The target was a DUF222 domain-containing protein from Actinomycetes, possibly a single domain of it. The site comprised two helical segments and their adjoining loops, including the C-terminal tail.

Target sequence: MSRSEGRPTLVRATDAAAGLKSGTWESVHALAVLAMVSRDSSVLERAHTTAAGLKPGTWESVVALARLAEAEQDLGSIA

Starting antibody Fv: VH: QVQLKQSGPGLVQPSQSLSITCTVSGFSLTDFGVHWVRQSPGKGLEWLGVIFENGDTTYNTPFTSRLSINKDNSKSQVFFKMNSLQSNDTAIYYCARPSRYFKGVMDYWGQGTLVTVSA VL: DILLTQSPVILSVSPGERVSFSCRASQSVDVYLHWYQQRTNGSPRLLIKYVSTLESGIPSRFSGSGSGTDFTLSINSVESEDIADYYCQQHKTAPLTFGAGTKLELK

All structures and binding outcomes described here were computed rather than measured. The prefixes H: and L: mark the binder's heavy and light chains, each numbered sequentially; target residues carry no prefix. Each variant was built from and compared with the incumbent, the best design up to that point.

## Variant 1

L:Tyr50→Ala removed a CDR-L2 ring that lay against Ser41 and Leu75 and hydrogen-bonded to the Leu75 backbone. Predicted binding trailed far behind that of the starting design, which was retained. No reliable bound arrangement emerged, probably because a methyl group can replace neither the ring's packing surface nor its hydroxyl.

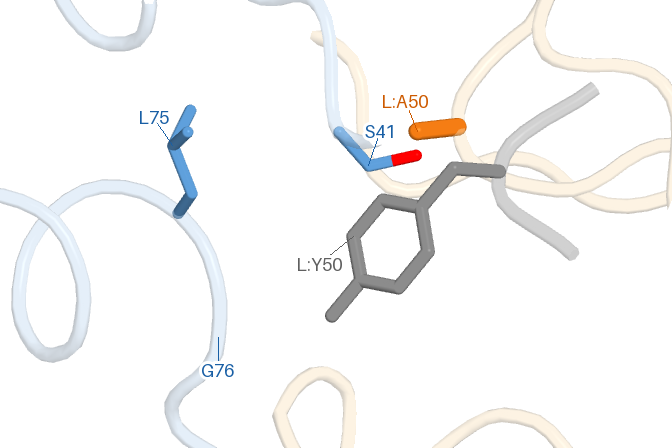
L:Tyr50→Ala, with the old side chain in gray, the new in orange, and target residues Ser41, Leu75 and Gly76 in blue. Here and below, any dashes link polar atoms that lie close in one sampled model; only those that persist from model to model count as bonds in the text.

## Variant 2

H:His35→Tyr + L:Tyr50→Arg + L:Thr53→Ser replaced a histidine grazing Ile78, the same tyrosine, and a threonine that hydrogen-bonded to Ser41 and rested on Ser42. With these in place, the binder was predicted to underperform the incumbent severely and was discarded. Its contacts were uncertain, but losing the tyrosine may have been sufficient.

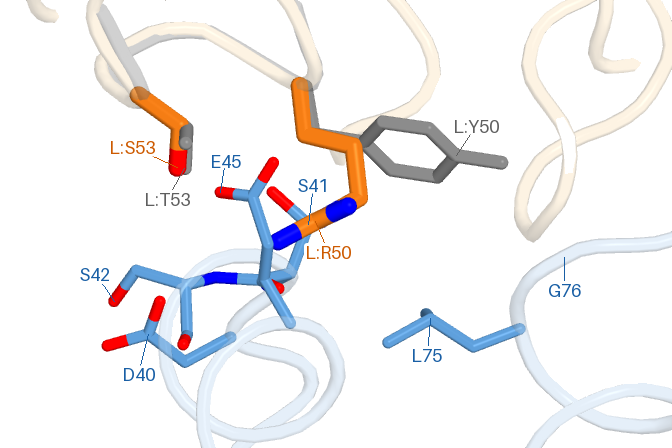
L:Tyr50→Arg + L:Thr53→Ser, superimposed on the earlier pose near Ser41, Ser42 and Leu75.

## Variant 3

L:Asp30→Arg + L:Tyr50→Lys + L:Thr53→Val changed the same CDR-L2 pair and the aspartate salt-bridged to Arg39. The combination sharply reduced modelled binding and was rejected. The binder could not be placed reliably; repulsion between the new arginine and Arg39 plausibly compounded the tyrosine's loss.

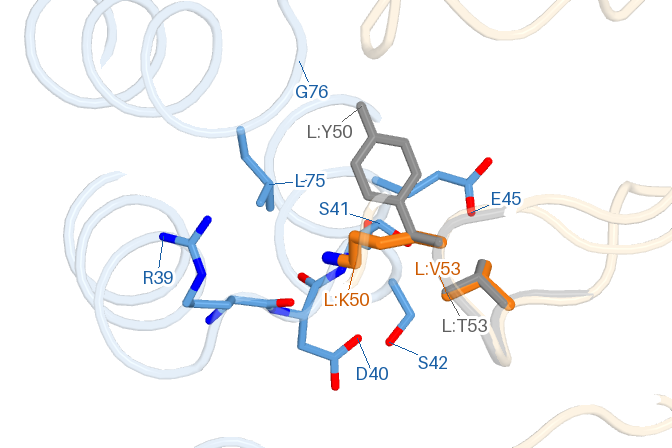
L:Tyr50→Lys + L:Thr53→Val, superimposed on the earlier pose near Ser41, Ser42 and Leu75.

## Variant 4

H:Gly104→Trp + L:Asp30→Gln + L:Lys49→Asn altered a glycine skirting Gly76 and Ile78 and the salt-bridge partners of Arg39 and Glu45. The expected effect on affinity was strongly detrimental, and the incumbent stood. With the geometry unresolved, either the lost charge pairs or crowding by tryptophan could have been responsible.

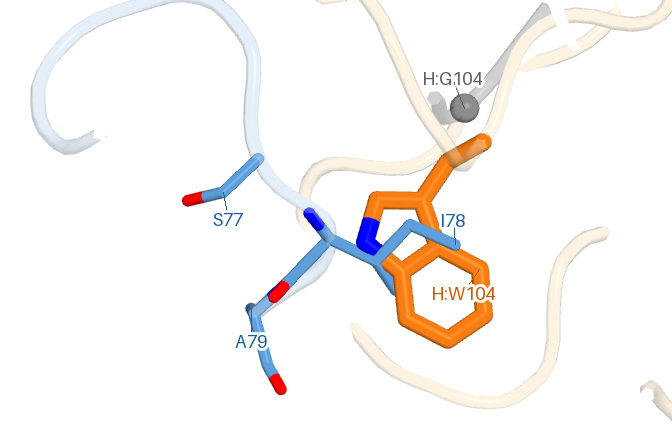
H:Gly104→Trp, superimposed on the earlier pose beside Ser77, Ile78 and Ala79.

## Variant 5

L:Ser52→Lys replaced a CDR-L2 serine that had no stable target contact. Relative to the incumbent, predicted binding improved, and this variant took its place. The lysine formed a salt bridge with Asp40, suggesting that its length and positive charge recruited an acidic residue beyond the serine's reach.

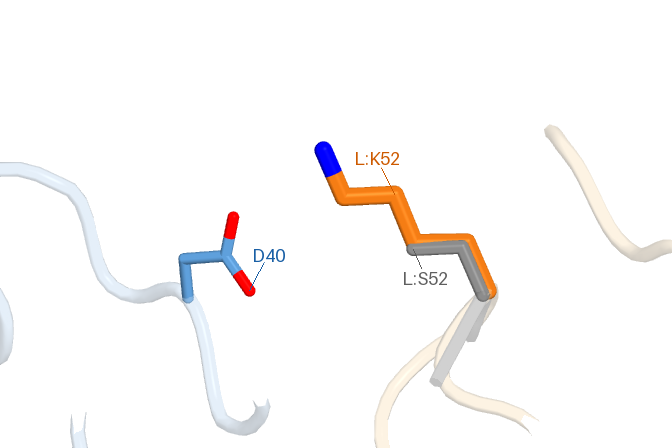
L:Ser52→Lys beside Asp40.

## Variant 6

H:Phe52→Leu exchanged a CDR-H2 ring resting against Ile78 for a smaller aliphatic group. The computed effect on binding was roughly neutral, and phenylalanine was kept. Leucine made no persistent contact, so this packing apparently contributed little.

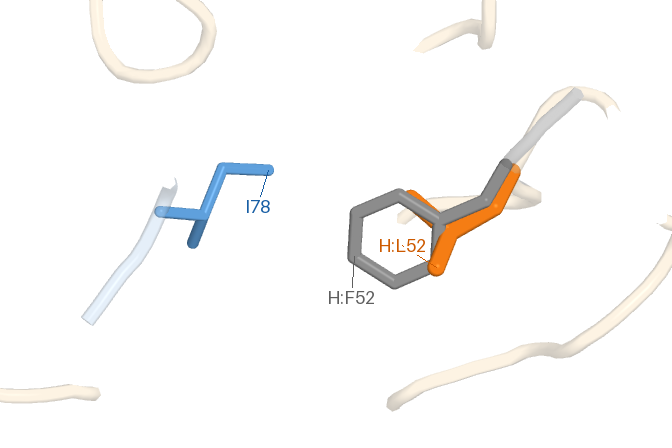
H:Phe52→Leu beside Ile78.

## Variant 7

H:Tyr101→His + H:Phe102→Tyr + L:Lys49→His changed the lysine paired with Glu45 and two CDR-H3 aromatics: the tyrosine lay on His48 and Glu72, the phenylalanine on Ser41, Leu44 and Glu45. Predicted binding fell far short of the incumbent's, and the variant was dropped. No dependable complex was obtained. Mostly uncharged histidine would probably weaken the salt bridge, while the altered rings may have fitted the helices poorly.

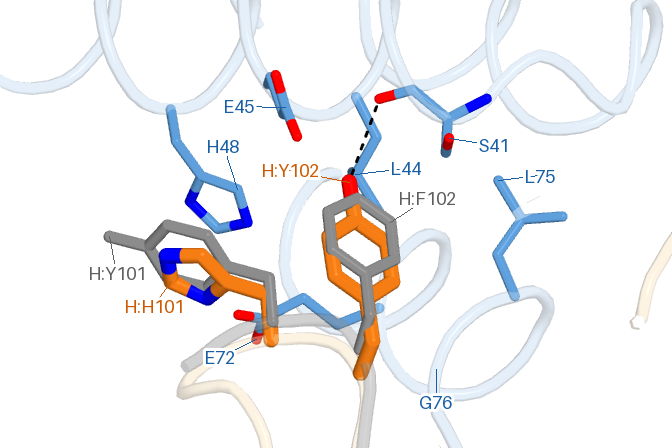
H:Tyr101→His + H:Phe102→Tyr near Ser41, Leu44, Glu45, His48 and Glu72.

## Variant 8

H:Thr58→Ile concerned a CDR-H2 residue with no lasting target contact. With it in place, the binder approximately matched the incumbent in predicted binding and did not displace it. Isoleucine likewise stayed clear of the target, which probably explained the indifference.

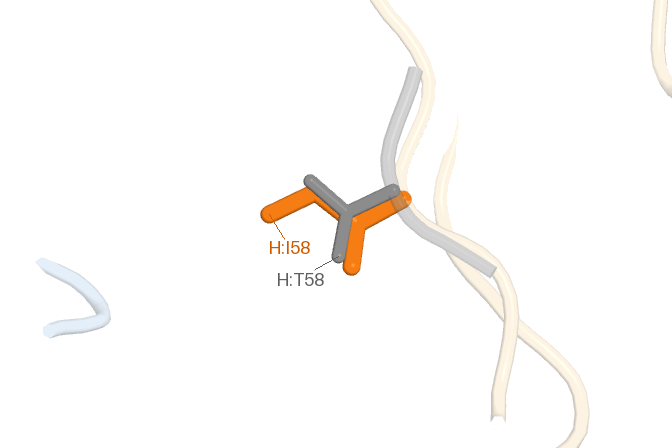
H:Thr58→Ile, with no target residue near enough to draw.

## Variant 9

H:Glu53→Asp + L:Val51→Ile + L:Thr53→Asn changed two residues without stable contacts and the threonine touching Ser41 and Ser42. Together they boosted predicted binding and were carried forward. Asparagine preserved the threonine's contacts and added a hydrogen bond to Glu45. Its longer amide side chain offered a plausible explanation, although no substitution was tested alone.

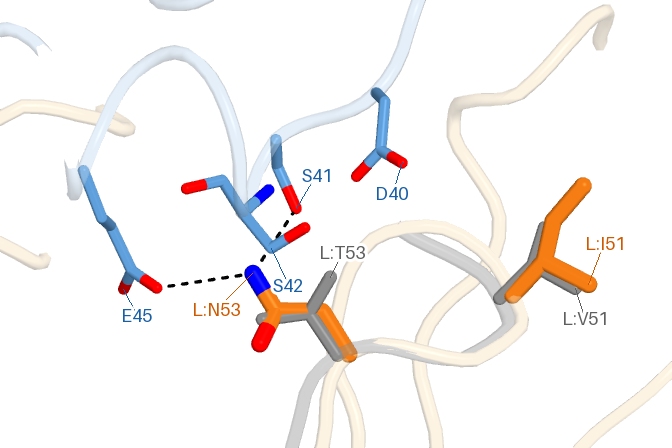
L:Val51→Ile + L:Thr53→Asn near Asp40, Ser41, Ser42 and Glu45.

## Variant 10

H:Phe32→Leu + H:Pro98→Ile + L:Leu96→Gln replaced residues in CDR-H1, CDR-H3 and CDR-L3, none consistently touching the target. The expected effect on affinity was beneficial, making this the incumbent. The glutamine brushed Ile78, and H:Tyr101 regained packing against Glu72, a contact also present in variant 5. The loops may have settled differently, but these small changes did not clearly explain the gain.

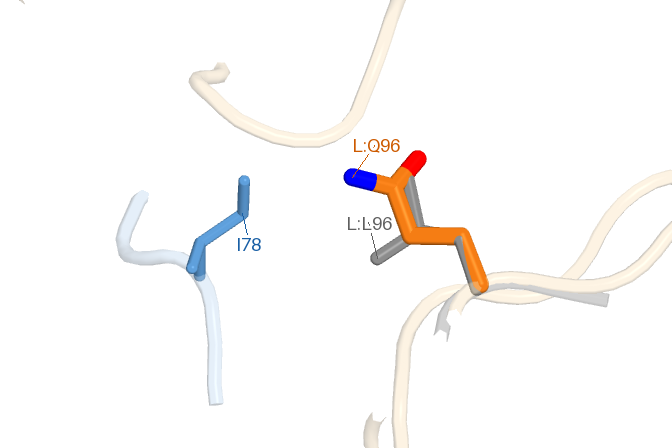
L:Leu96→Gln beside Ile78.

## Variant 11

H:Tyr101→Glu + L:His91→Phe + L:Thr93→Ser altered the ring on His48 and Glu72, a histidine hydrogen-bonded to the Ser77 backbone, and a threonine grazing Ala79. Modelled binding deteriorated greatly, and the incumbent remained. The new contacts could not be established, but glutamate might repel Glu72, and phenylalanine lacks the histidine's hydrogen-bonding groups.

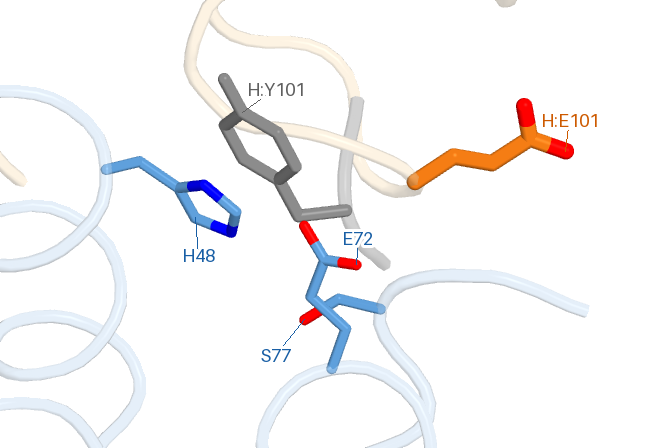
H:Tyr101→Glu near His48, Glu72 and Ser77.

## Variant 12

H:Phe52→Trp + L:Val31→Thr + L:Gln96→Leu enlarged the ring on Ile78, made a valine lying against Arg39 polar, and reverted the glutamine near Ile78. The predicted effect on binding was a large reduction, and none was kept. Without a trustworthy structure the cause remained unclear. Since leucine had been tolerated in place of H:Phe52, excess bulk there was one possibility.

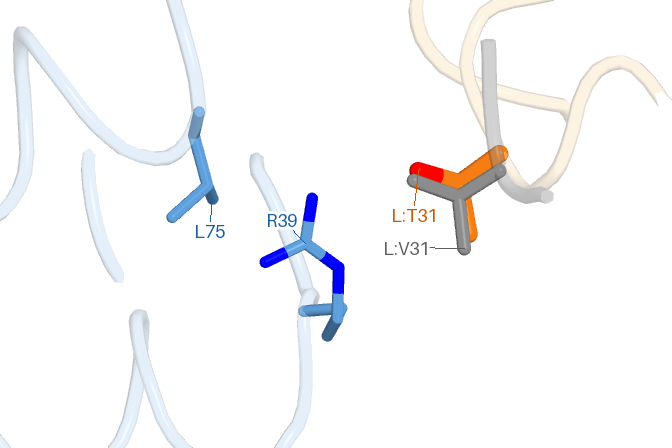
L:Val31→Thr near Arg39 and Leu75.

## Variant 13

H:Tyr101→Lys + H:Gly104→Thr + L:Tyr32→Ile replaced the ring on His48 and Glu72, the glycine near Gly76 and Ile78, and a tyrosine hydrogen-bonded to Arg39 and the Asp74 backbone. Computed binding lagged far behind that of the incumbent, which was retained. The binder's placement was uncertain; losing two tyrosines and adding bulk near the target's tail could each have contributed.

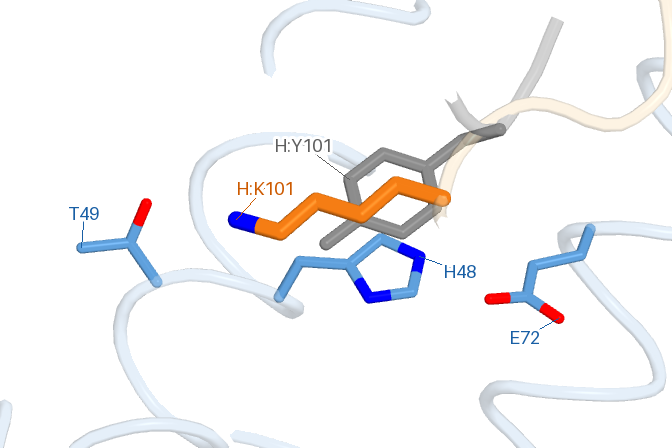
H:Tyr101→Lys near His48, Thr49 and Glu72.

## Variant 14

H:Val50→Phe + L:Asn53→Asp + L:Ala94→Pro changed a valine without regular target contact, the asparagine bonded to Ser41 and Glu45, and an alanine lightly touching Ala79. With these in place, the binder was predicted to perform far below the incumbent and was set aside. No well-defined complex resulted. Aspartate would likely repel Glu45, although phenylalanine's bulk or proline's rigidity might also have distorted the loops.

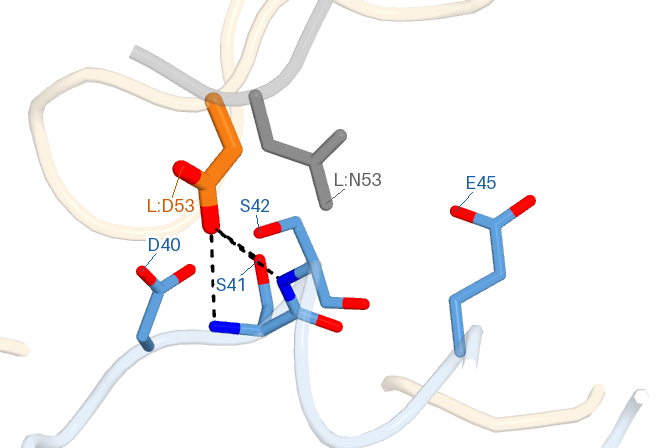
L:Asn53→Asp near Asp40, Ser41, Ser42 and Glu45.

## Variant 15

L:Tyr50→Asn substituted a small amide for the ring spanning Ser41 and Leu75. It greatly reduced predicted binding and was not adopted. Asparagine touched and hydrogen-bonded to Ser41 but no longer reached Leu75; elsewhere, H:Tyr101 lost contact with Glu72, and L:Val31 with Arg39. Together with the alanine result, this suggested that the tyrosine seated the binder by bridging both segments of the site.

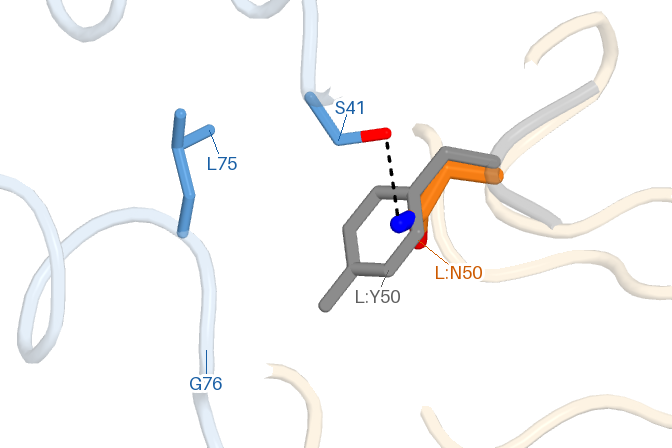
L:Tyr50→Asn near Ser41, Leu75 and Gly76.

## The resulting design and the target's preferences

Variant 10 was the best overall, with predicted binding far above the starting design's and an interface modelled with moderate confidence. It carried H:Phe32→Leu + H:Glu53→Asp + H:Pro98→Ile + L:Val51→Ile + L:Ser52→Lys + L:Thr53→Asn + L:Leu96→Gln.

Final sequence: VH: QVQLKQSGPGLVQPSQSLSITCTVSGFSLTDLGVHWVRQSPGKGLEWLGVIFDNGDTTYNTPFTSRLSINKDNSKSQVFFKMNSLQSNDTAIYYCARISRYFKGVMDYWGQGTLVTVSA VL: DILLTQSPVILSVSPGERVSFSCRASQSVDVYLHWYQQRTNGSPRLLIKYIKNLESGIPSRFSGSGSGTDFTLSINSVESEDIADYYCQQHKTAPQTFGAGTKLELK

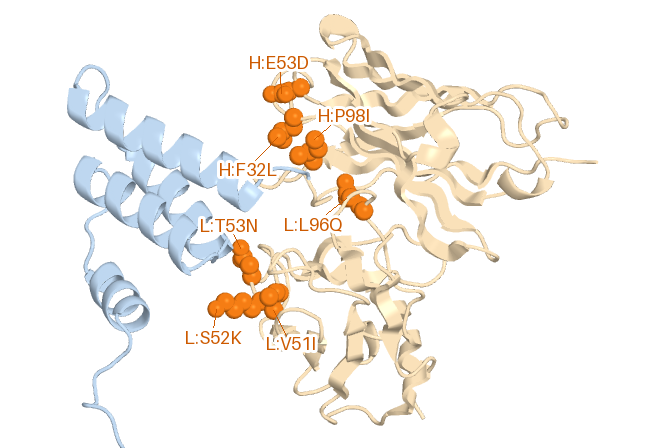
The final complex, with the target in pale blue, the binder in pale orange, and side chains differing from the start as orange spheres.

The predictions most clearly favored keeping L:Tyr50, a large aromatic able to span Ser41 and Leu75 and bond to the target's backbone. Around it they favored complementary charges: L:Lys52 opposite Asp40, supported by a single substitution, and probably L:Lys49 opposite Glu45 and L:Asp30 opposite Arg39. Evidence from combined substitutions was less specific, but pointed to aromatic H:Tyr101 and H:Phe102 against the helices, a neutral amide at L:Asn53, hydrogen-bonding side chains at L:Tyr32 and L:His91, and minimal bulk at H:Gly104. H:Lys103 held the tail through a backbone bond to Gly76 and contact with Ile78, but was never varied.

The predictions disfavored shrinking L:Tyr50 and, more tentatively, breaking salt bridges, placing like charges opposite Arg39, Glu45 or Glu72, and crowding the tail around Ile78.